Target, an SRPBCC family protein from Streptomyces (possibly one domain of it): MRRPGRGSGASPRHPDRTTPPLGPAPSGSPHHRPENELMTTFSKKQQYTASASTVWGLIGDFYSVESWMPGIAGTVADTGRRTRTLTLHDGGRLVERLLDEGKRFHHYRFDDPGPLPVRDFTARITVVEEGPDRSAIEWTGSFEPVPGVLGDEAAAGVGGFYQVCLDRITALLGT

Starting design, a 79-residue minibinder: EYFEITVRSGNGPFLKWLLPVFLDAMGIRDYEIIPDEDDDGEEVTARISADQLDDIDEFEEKLFDFLFEFRRRRRRRRR

Computed backbone of the complex, before any changes:
């Protein structure tokens, strides 16, 4: 066996035996960046036969999501904290905080991910104009999976939920 | 008459929330989520009234596509 995180009281967070990882003498030349390899990302894009203004009219109120997010039984807004607390149909809760917004985007994080198996979750949802009666939603984000859950499994679940929302928007547009 | 579909995941609580979301999105409103009786929390079963399904094979394929990273378990019909 070997060293830190290793043969003594070293943290199990890192079973690496190189002592001093300080070994990468050169700055700007990291030996290995586990954090980068642990981050999981997702990216969704769906097109609509409706103007960007119309689509933004459905989703642009950060504090009101029940019409287009299935599985959400209620929303409580705290606009002073820029948070929305979503009550899930099974009684669970998800707390999301608005980090930034513009003409047709929200950038947000999960303050409390509820039952979702993610940590440090952030996302951006943007409505993109593609023509007078054409638009798209681009929905991207990143997170770390909770311990014990594979990143691909967590990404598939979050991505699947977001895909359900994107499909619901198509249904709401009545086409 | 019912179909039961059992899905396995390393995070049962997340799956327990997510499976109803998928069913509702597919237009399936008459179903029951049955807790994992084995206590390991890795399985979730949905019991679905069969009269809501036009094409059982197509339904299963769509559900599997949503749950790509989850293992699919057996299903069976009940009367």
């Amino acid at each position: 066996m070997r060293r830190p995180g290793r043969g003594s009281g070293a943290s199990p967070r890192h079973p690496d035996r190189t002592t001093p990882p300080l070994g990468p003498a050169p700055s700007g030349s990291p030996h290995h960046r586990p954090e980068n390899e642990l981050m999981t990302t997702f990216s969704k894009k769906q097109q609509y036969t409706a103007s960007a203004s119309t689509v933004w009219g459905l989703i642009g109120d950060f504090y009101s999501v029940e019409s287009w997010m299935p599985g959400i039984a209620g929303t409580v807004a705290d606009t002073g904290r820029r948070t929305r607390t979503l009550t899930l149909h099974d009684g669970g809760r998800l707390v999301e905080r608005l980090l930034d917004e513009g003409k047709r985007f929200h950038h947000y994080r999960f303050d409390d991910p509820g039952p979702l198996p993610v940590r440090d979750f952030t996302a951006r949802i943007t409505v993109v104009e593609e023509g007078p009666d054409r638009s798209a939603i681009e929905w991207t984000g990143s997170f770390e999976p909770v311990p014990g859950v594979l990143g691909d499994e967590a990404a598939a679940g979050v991505g699947g939920f977001y895909q359900v929302c994107l499909d619901r928007i198509t249904a709401l547009l009545g086409t | 008459e019912y179909f039961e579909i059992t899905v396995r995941s390393g995070n049962g609580p997340f799956l327990k929330w997510l499976l109803p979301v998928f069913l509702d999105a597919m237009g399936i409103r008459d179903y029951e989520i049955i807790p994992d009786e084995d206590d390991d929390g890795e399985e979730v079963t949905a019991r679905i009234s069969a009269d809501q399904l036009d094409d059982i094979d197509e339904f299963e394929e769509k559900l599997f596509d949503f749950l790509f990273e989850f293992r699919r378990r057996r299903r069976r019909r009940r009367r």

The target site combines a helical stretch from Asp152 to Arg168 with Leu88 on a strand and loop residues, among them Pro70, Gly71, His89, Asp90 and Pro115 to Pro117. The starting binder meets it mainly through its first helix, which carries Phe14, Trp17, Leu18, Val21, Phe22 and Ala25. Binder Ser9 and Gly10 hydrogen-bond to target Glu153, which binder Glu69 and Phe70 also touch.

All structures and binding outcomes here come from computation rather than experiment. Each mutant is made from, and compared with, the incumbent, the best design up to that point. Mutations are always in the binder.

## Mutant 1: Arg72Phe

Arg72 lies in the binder's fourth strand and has no stable contact with the target. With Arg72Phe, the binder is predicted to grip the target better, and the mutant becomes the incumbent.

Phe72 also stays off the target. Nearby, binder Phe68 gains contact with target Asp152, Glu153 and Ala156, while binder Glu69 loses Ala156. The benefit is probably indirect, arising from how the preceding segment settles against the target helix.

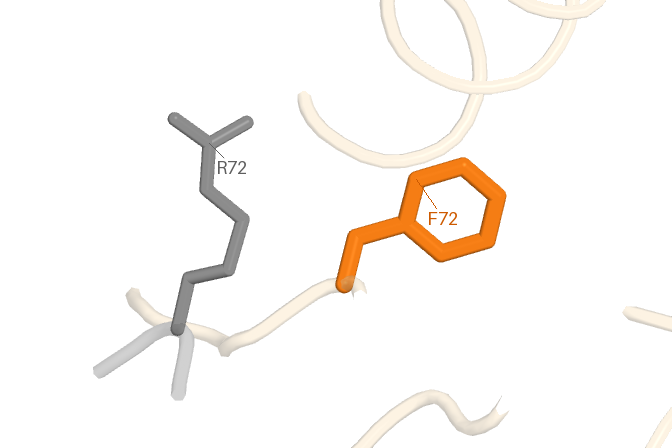
Arg72Phe, with the old side chain gray and the new one orange; target residues are blue in close-ups, but none is near enough to appear here. Only one of the repeated predictions is pictured each time, with dashes for its possible hydrogen bonds; only those that persist from model to model count as bonds in the text.

## Mutant 2: Trp17Phe/Arg77Tyr

Binder Trp17 hydrogen-bonds to the backbone of target Gly71 and rests against Leu88, Asp90 and Phe161. Arg77, in the fourth strand, is away from the interface. The predicted effect on binding is negative, and neither mutation is kept.

Phe17 retains Leu88 and Phe161 but loses Asp90 and, lacking the indole NH, the hydrogen bond. Tyr77 makes no lasting contact. The binder moves, and its Phe68 leaves target Asp152 and Glu153. These losses may contribute, but the two mutations cannot be separated.

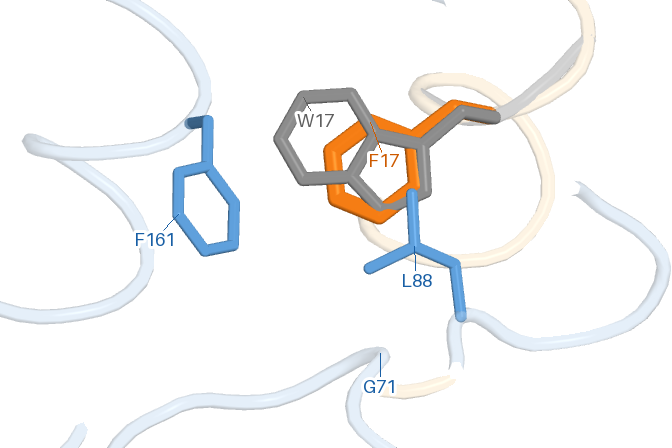
Trp17Phe with target Gly71, Leu88 and Phe161.

## Mutant 3: Ala25Tyr/Arg77Tyr

Ala25, in the binder's first helix, touches target Val164, while Arg77 has no regular partner on the target. With Ala25Tyr/Arg77Tyr in place, predicted binding stays about level, so the incumbent stands.

Tyr25 keeps Val164 and extends to target Asp167, forming a hydrogen bond. Tyr77 remains off the target, and binder Phe68 loses target Ala156. A gain at one position may be offset elsewhere, or both mutations may matter little.

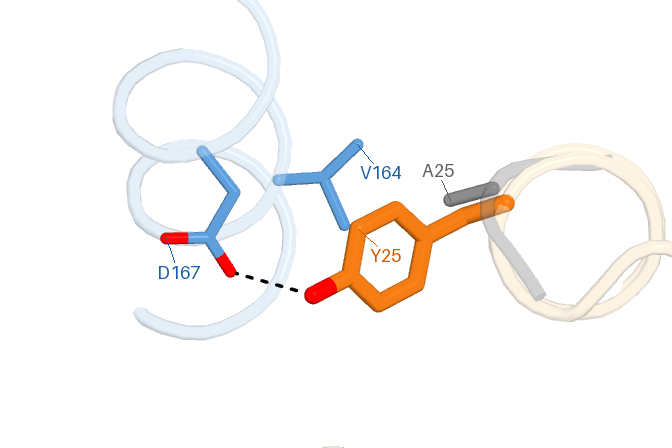
Ala25Tyr with target Val164 and Asp167.

## Mutant 4: Pro20Glu/Arg76Ser

In the incumbent, neither Pro20 in the first helix nor Arg76 in the fourth strand holds a contact with the target. The pair is predicted to hurt binding and is discarded.

Glu20 brings a negative charge near target Asp90, and Ser76 stays clear of the target. The binder repositions, gaining a salt bridge from its Lys16 to Asp90 but losing the hydrogen bond from its Trp17 to target Gly71, along with contacts to target Pro117 and Val158. Charge repulsion is one possible cost, though an indirect effect of Ser76 could equally be responsible.

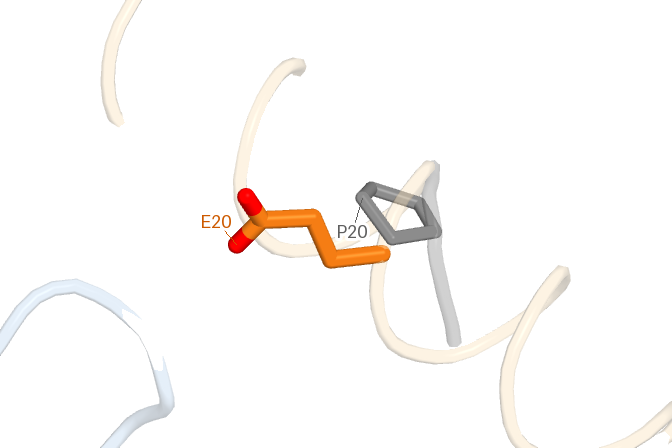
Pro20Glu, with no target residue near enough to be drawn.

## Mutant 5: Pro20Glu/Phe64Leu

Pro20Glu is now paired with a mutation at Phe64 in the second helix, another residue without a stable target contact. For this variant, predicted affinity rises relative to the incumbent, and both mutations are carried forward.

Glu20 again sits near target Asp90, so that like charge is evidently tolerable, and Leu64 stays off the target. Binder Trp17 gains target Pro115 and Gly157, while binder Phe14 exchanges Leu116 and Val158 for Glu153. Removing a proline may regularize the first helix, and the smaller leucine may alter the binder's core, but neither can be credited alone.

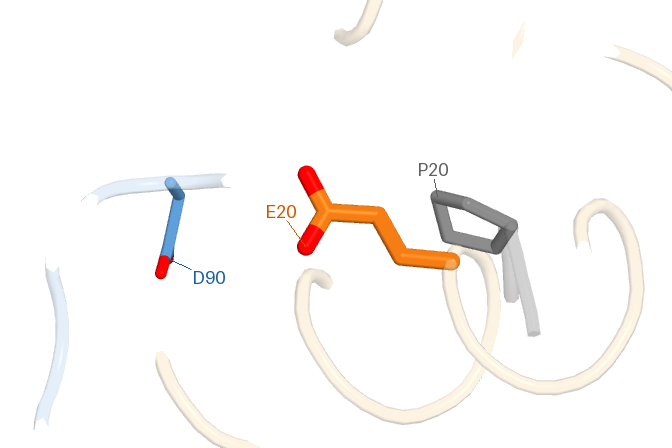
Pro20Glu with target Asp90.

## Mutant 6: Phe14Tyr

Binder Phe14 lies among target Pro117, Val149, Glu153 and Gly157, between loops and the helix. With Phe14Tyr, the modelled grip on the target is worse, and Phe14 stays.

Tyr14 keeps Pro117 and Gly157 and hydrogen-bonds to the backbone of Glu153 and Gly157. However, the binder shifts, and the ring no longer lies against Val149 or Glu153. The space probably suits a plain nonpolar ring, with the new bonds failing to repay the cost of accommodating a hydroxyl.

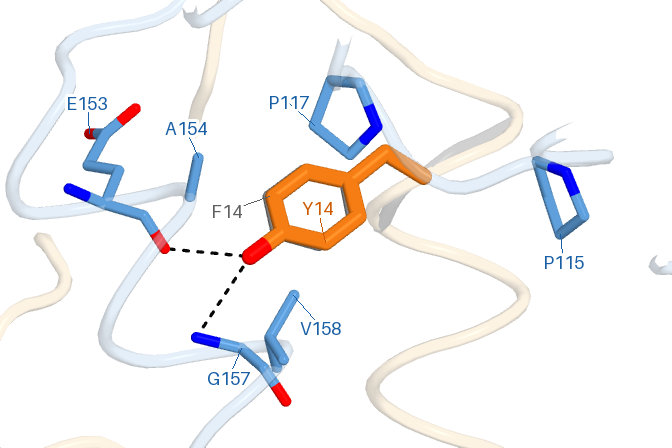
Phe14Tyr with target Pro115, Pro117, Glu153, Ala154, Gly157 and Val158.

## Mutant 7: Phe14Ser

A small polar residue replaces the same ring, which touches target Pro117, Val149, Glu153 and Gly157. The predicted outlook for binding is strongly negative, and the mutation is dropped.

Ser14 only grazes target Pro115, and the binder adopts a different orientation. Serine cannot fill the space between loop and helix, which suggests that the phenyl ring anchors the original arrangement.

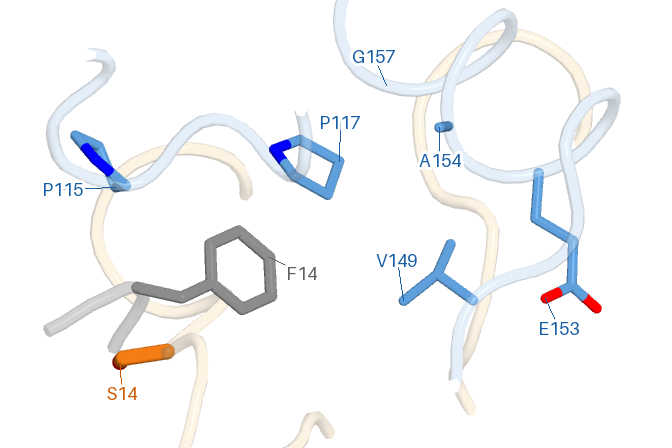
Phe14Ser with target Pro115, Pro117, Val149, Glu153, Ala154 and Gly157.

## Mutant 8: Phe14Asn/Glu20Asp

This mutant replaces binder Phe14, in that same cleft, and shortens Glu20, which sits near target Asp90. With both mutations in place, predicted binding falls sharply, and the incumbent is retained.

The binder again docks differently. Asn14 touches target Pro115 and hydrogen-bonds to its backbone, while Asp20 hydrogen-bonds to target His89. Given the serine result, loss of the ring is the likelier cause, although Asp20 is not tested alone.

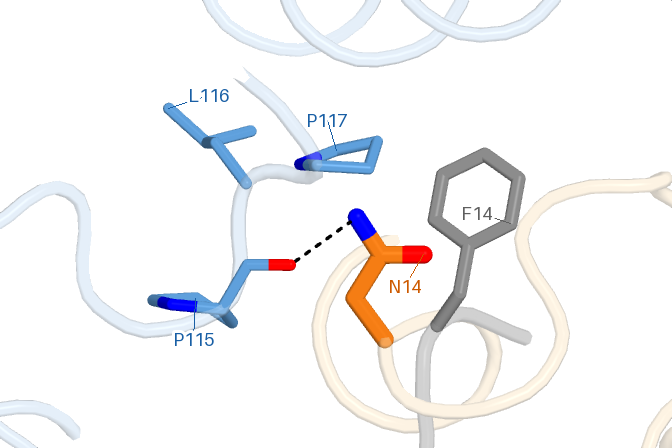
Phe14Asn with target Pro115, Leu116 and Pro117.

## Mutant 9: Ala25Tyr

Binder Ala25, which touches only target Val164, is now mutated by itself. Ala25Tyr is predicted to help binding and joins the incumbent.

Tyr25 spans target Pro70, Val164 and Asp167. As the binder adjusts, its Asp24 reaches target Gly71 and its Phe66 reaches Val164. The large ring probably covers surface that alanine leaves open. Mutant 3 differs both in carrying Arg77Tyr and in lacking Pro20Glu/Phe64Leu, so either difference could explain its level result.

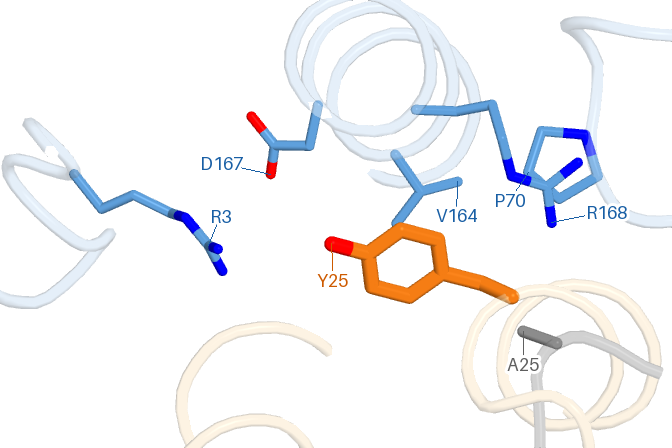
Ala25Tyr with target Arg3, Pro70, Val164, Asp167 and Arg168.

## Mutant 10: Asn11Pro/Tyr25Phe

Asn11, in the loop before the binder's first helix, touches target Val149, and Tyr25 covers target Pro70, Val164 and Asp167. Computed affinity for this variant falls below that of the incumbent, and it is set aside.

Pro11 keeps Val149, and Phe25 keeps the tyrosine's partners while adding target Arg168. Elsewhere, binder Ser9 loses its hydrogen bond to target Glu153, and binder Trp17 and Glu69 lose Gly157 and Ala156, respectively. Proline may constrain the loop unfavorably, but a role for the missing hydroxyl cannot be excluded.

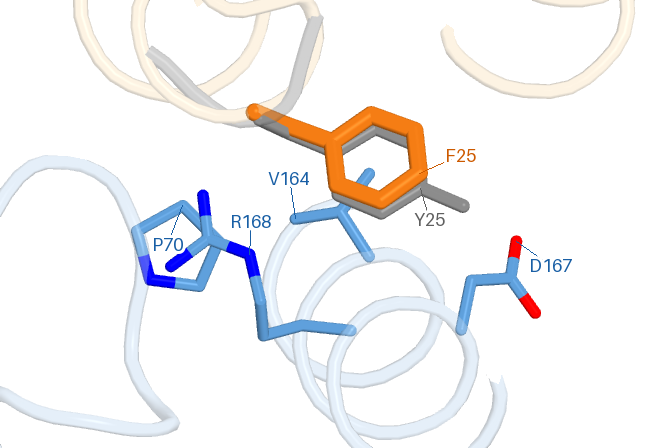
Tyr25Phe with target Pro70, Val164, Asp167 and Arg168.

## Mutant 11: Val21Ile/Glu69Gln

Val21, in the first helix, contacts target Phe161, and Glu69, in a binder loop, contacts target Ala156. With Val21Ile/Glu69Gln, the binder is expected to hold the target less well, so neither is adopted.

Both contacts survive a shift of the binder, and Ile21 adds target Gly71. The contacts do not explain the decline.

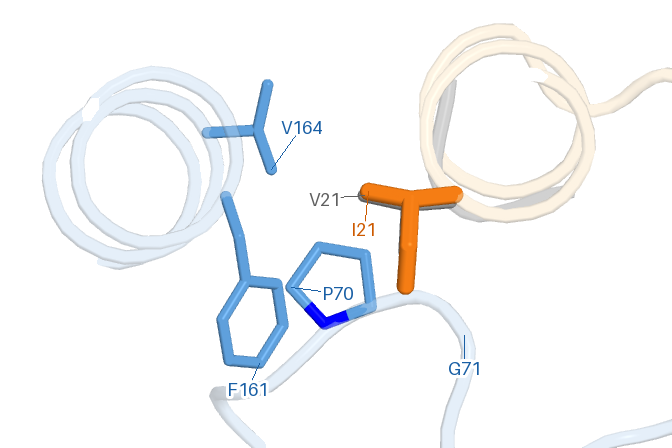
Val21Ile with target Pro70, Gly71, Phe161 and Val164.

## Mutant 12: Trp17Phe/Arg74Phe

Binder Trp17 now touches target Leu88, Pro115, Leu116, Gly157 and Phe161, with no hydrogen bond to Gly71. Arg74, in the fourth strand, is off the interface. The predicted effect on binding is positive, and this mutant becomes the incumbent.

Phe17 keeps all of those partners except Gly157, which binder Leu18 takes up. Binder Phe14 gains target Leu116 and Ala154, while Phe74 makes no lasting contact. Unlike in mutant 2, the tryptophan has no hydrogen bond to lose, and a smaller ring may let its neighbors settle closer. The accompanying mutation also differs, however, so the gain belongs to the pair.

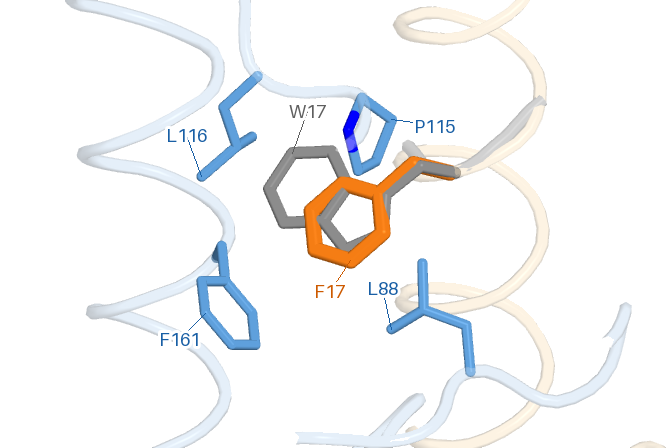
Trp17Phe with target Leu88, Pro115, Leu116 and Phe161.

## Mutant 13: Arg76Ser

Binder Arg76, which has no stable target contact, is now replaced alone. With Arg76Ser in place, modelled binding falls steeply, and the arginine is kept.

Ser76 is also off the target, yet the binder moves. Its Ser9 and Phe14 lose target Glu153, and its Asp24 trades a hydrogen bond with target Arg168 for one with His89. Arg76 may support the binder's fold or offer long-range attraction to the acidic residues of the site. The result also suggests that Arg76Ser contributes to the decline in mutant 4.

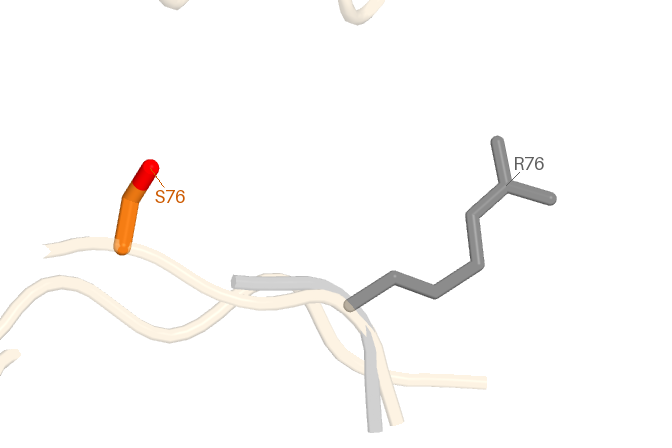
Arg76Ser, with no target residue within drawing range.

## Mutant 14: Phe66Gln

Phe66, in the binder's second helix, lies against target Gly160 and Val164. Phe66Gln is predicted to hurt binding severely and is not carried forward.

Gln66 keeps Val164 and hydrogen-bonds to target Asp167 but leaves Gly160, and binder Phe14 slips off target Glu153. Glycine exposes a flat patch of helix that an aromatic ring can cover, and a flexible polar side chain is probably a poor substitute.

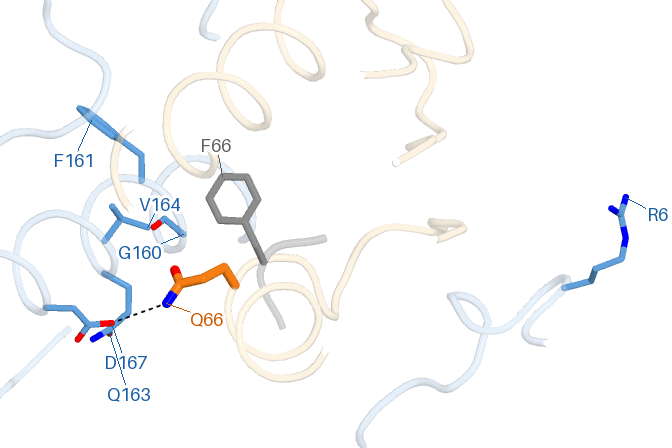
Phe66Gln with target Arg6, Gly160, Phe161, Gln163, Val164 and Asp167.

## Mutant 15: Arg75Ser

Arg75 is another fourth-strand residue with no regular partner on the target. For the Arg75Ser variant, predicted affinity drops far below that of the incumbent, which is retained.

Ser75 stays off the target, but the binder shifts much as it does with Arg76Ser. Its Ser9 loses the hydrogen bond to target Glu153, and its Phe14 loses Glu153 and Ala154. The cause is presumably indirect. Charge alone seems an incomplete explanation, since the incumbent has already exchanged arginines at 72 and 74 for phenylalanine.

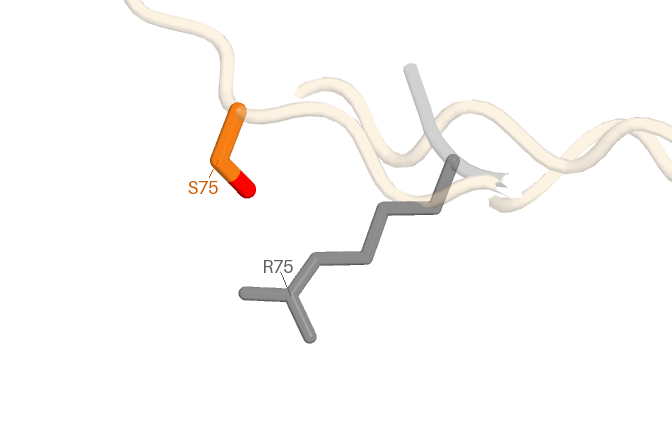
Arg75Ser, with no target residue close enough to be shown.

## The resulting design

The best design overall is mutant 12: EYFEITVRSGNGPFLKFLLEVFLDYMGIRDYEIIPDEDDDGEEVTARISADQLDDIDEFEEKLLDFLFEFRFRFRRRRR

It carries Trp17Phe/Pro20Glu/Ala25Tyr/Phe64Leu/Arg72Phe/Arg74Phe. It is predicted to bind far better than the starting design, and its interface is modelled with confidence.

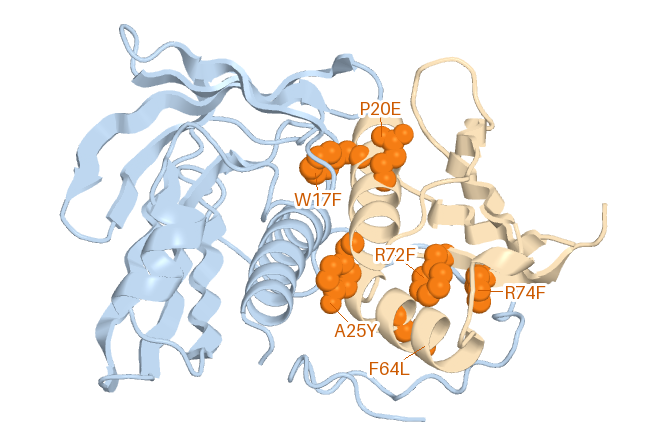
The final complex, with the target pale blue, the binder pale orange and the side chains that differ from the start as orange spheres.

## What this target wants from a binder

The predictions favor a row of aromatic side chains along the binder's first helix. Position 14 is best served by phenylalanine, set among target Leu116, Pro117, Glu153, Ala154 and Gly157. Position 17 covers target Leu88, Pro115, Leu116 and Phe161, with phenylalanine or tryptophan depending on context. Tyrosine at 25 spans target Pro70, Val164 and Asp167, and Phe66 from the second helix covers target Gly160 and Val164.

Binder Leu18, Val21 and Phe70 add nonpolar contact. Polar links lie around the edge, from binder Ser9 to target Glu153, Lys16 to Asp90, and Asp24 to Gly71 and Arg168.

The predictions disfavor polar replacements at 14 and 66, even those that form new hydrogen bonds, and serine in place of Arg75 or Arg76. They favor phenylalanine at 72, so positions that do not touch the target cannot be assumed to be neutral.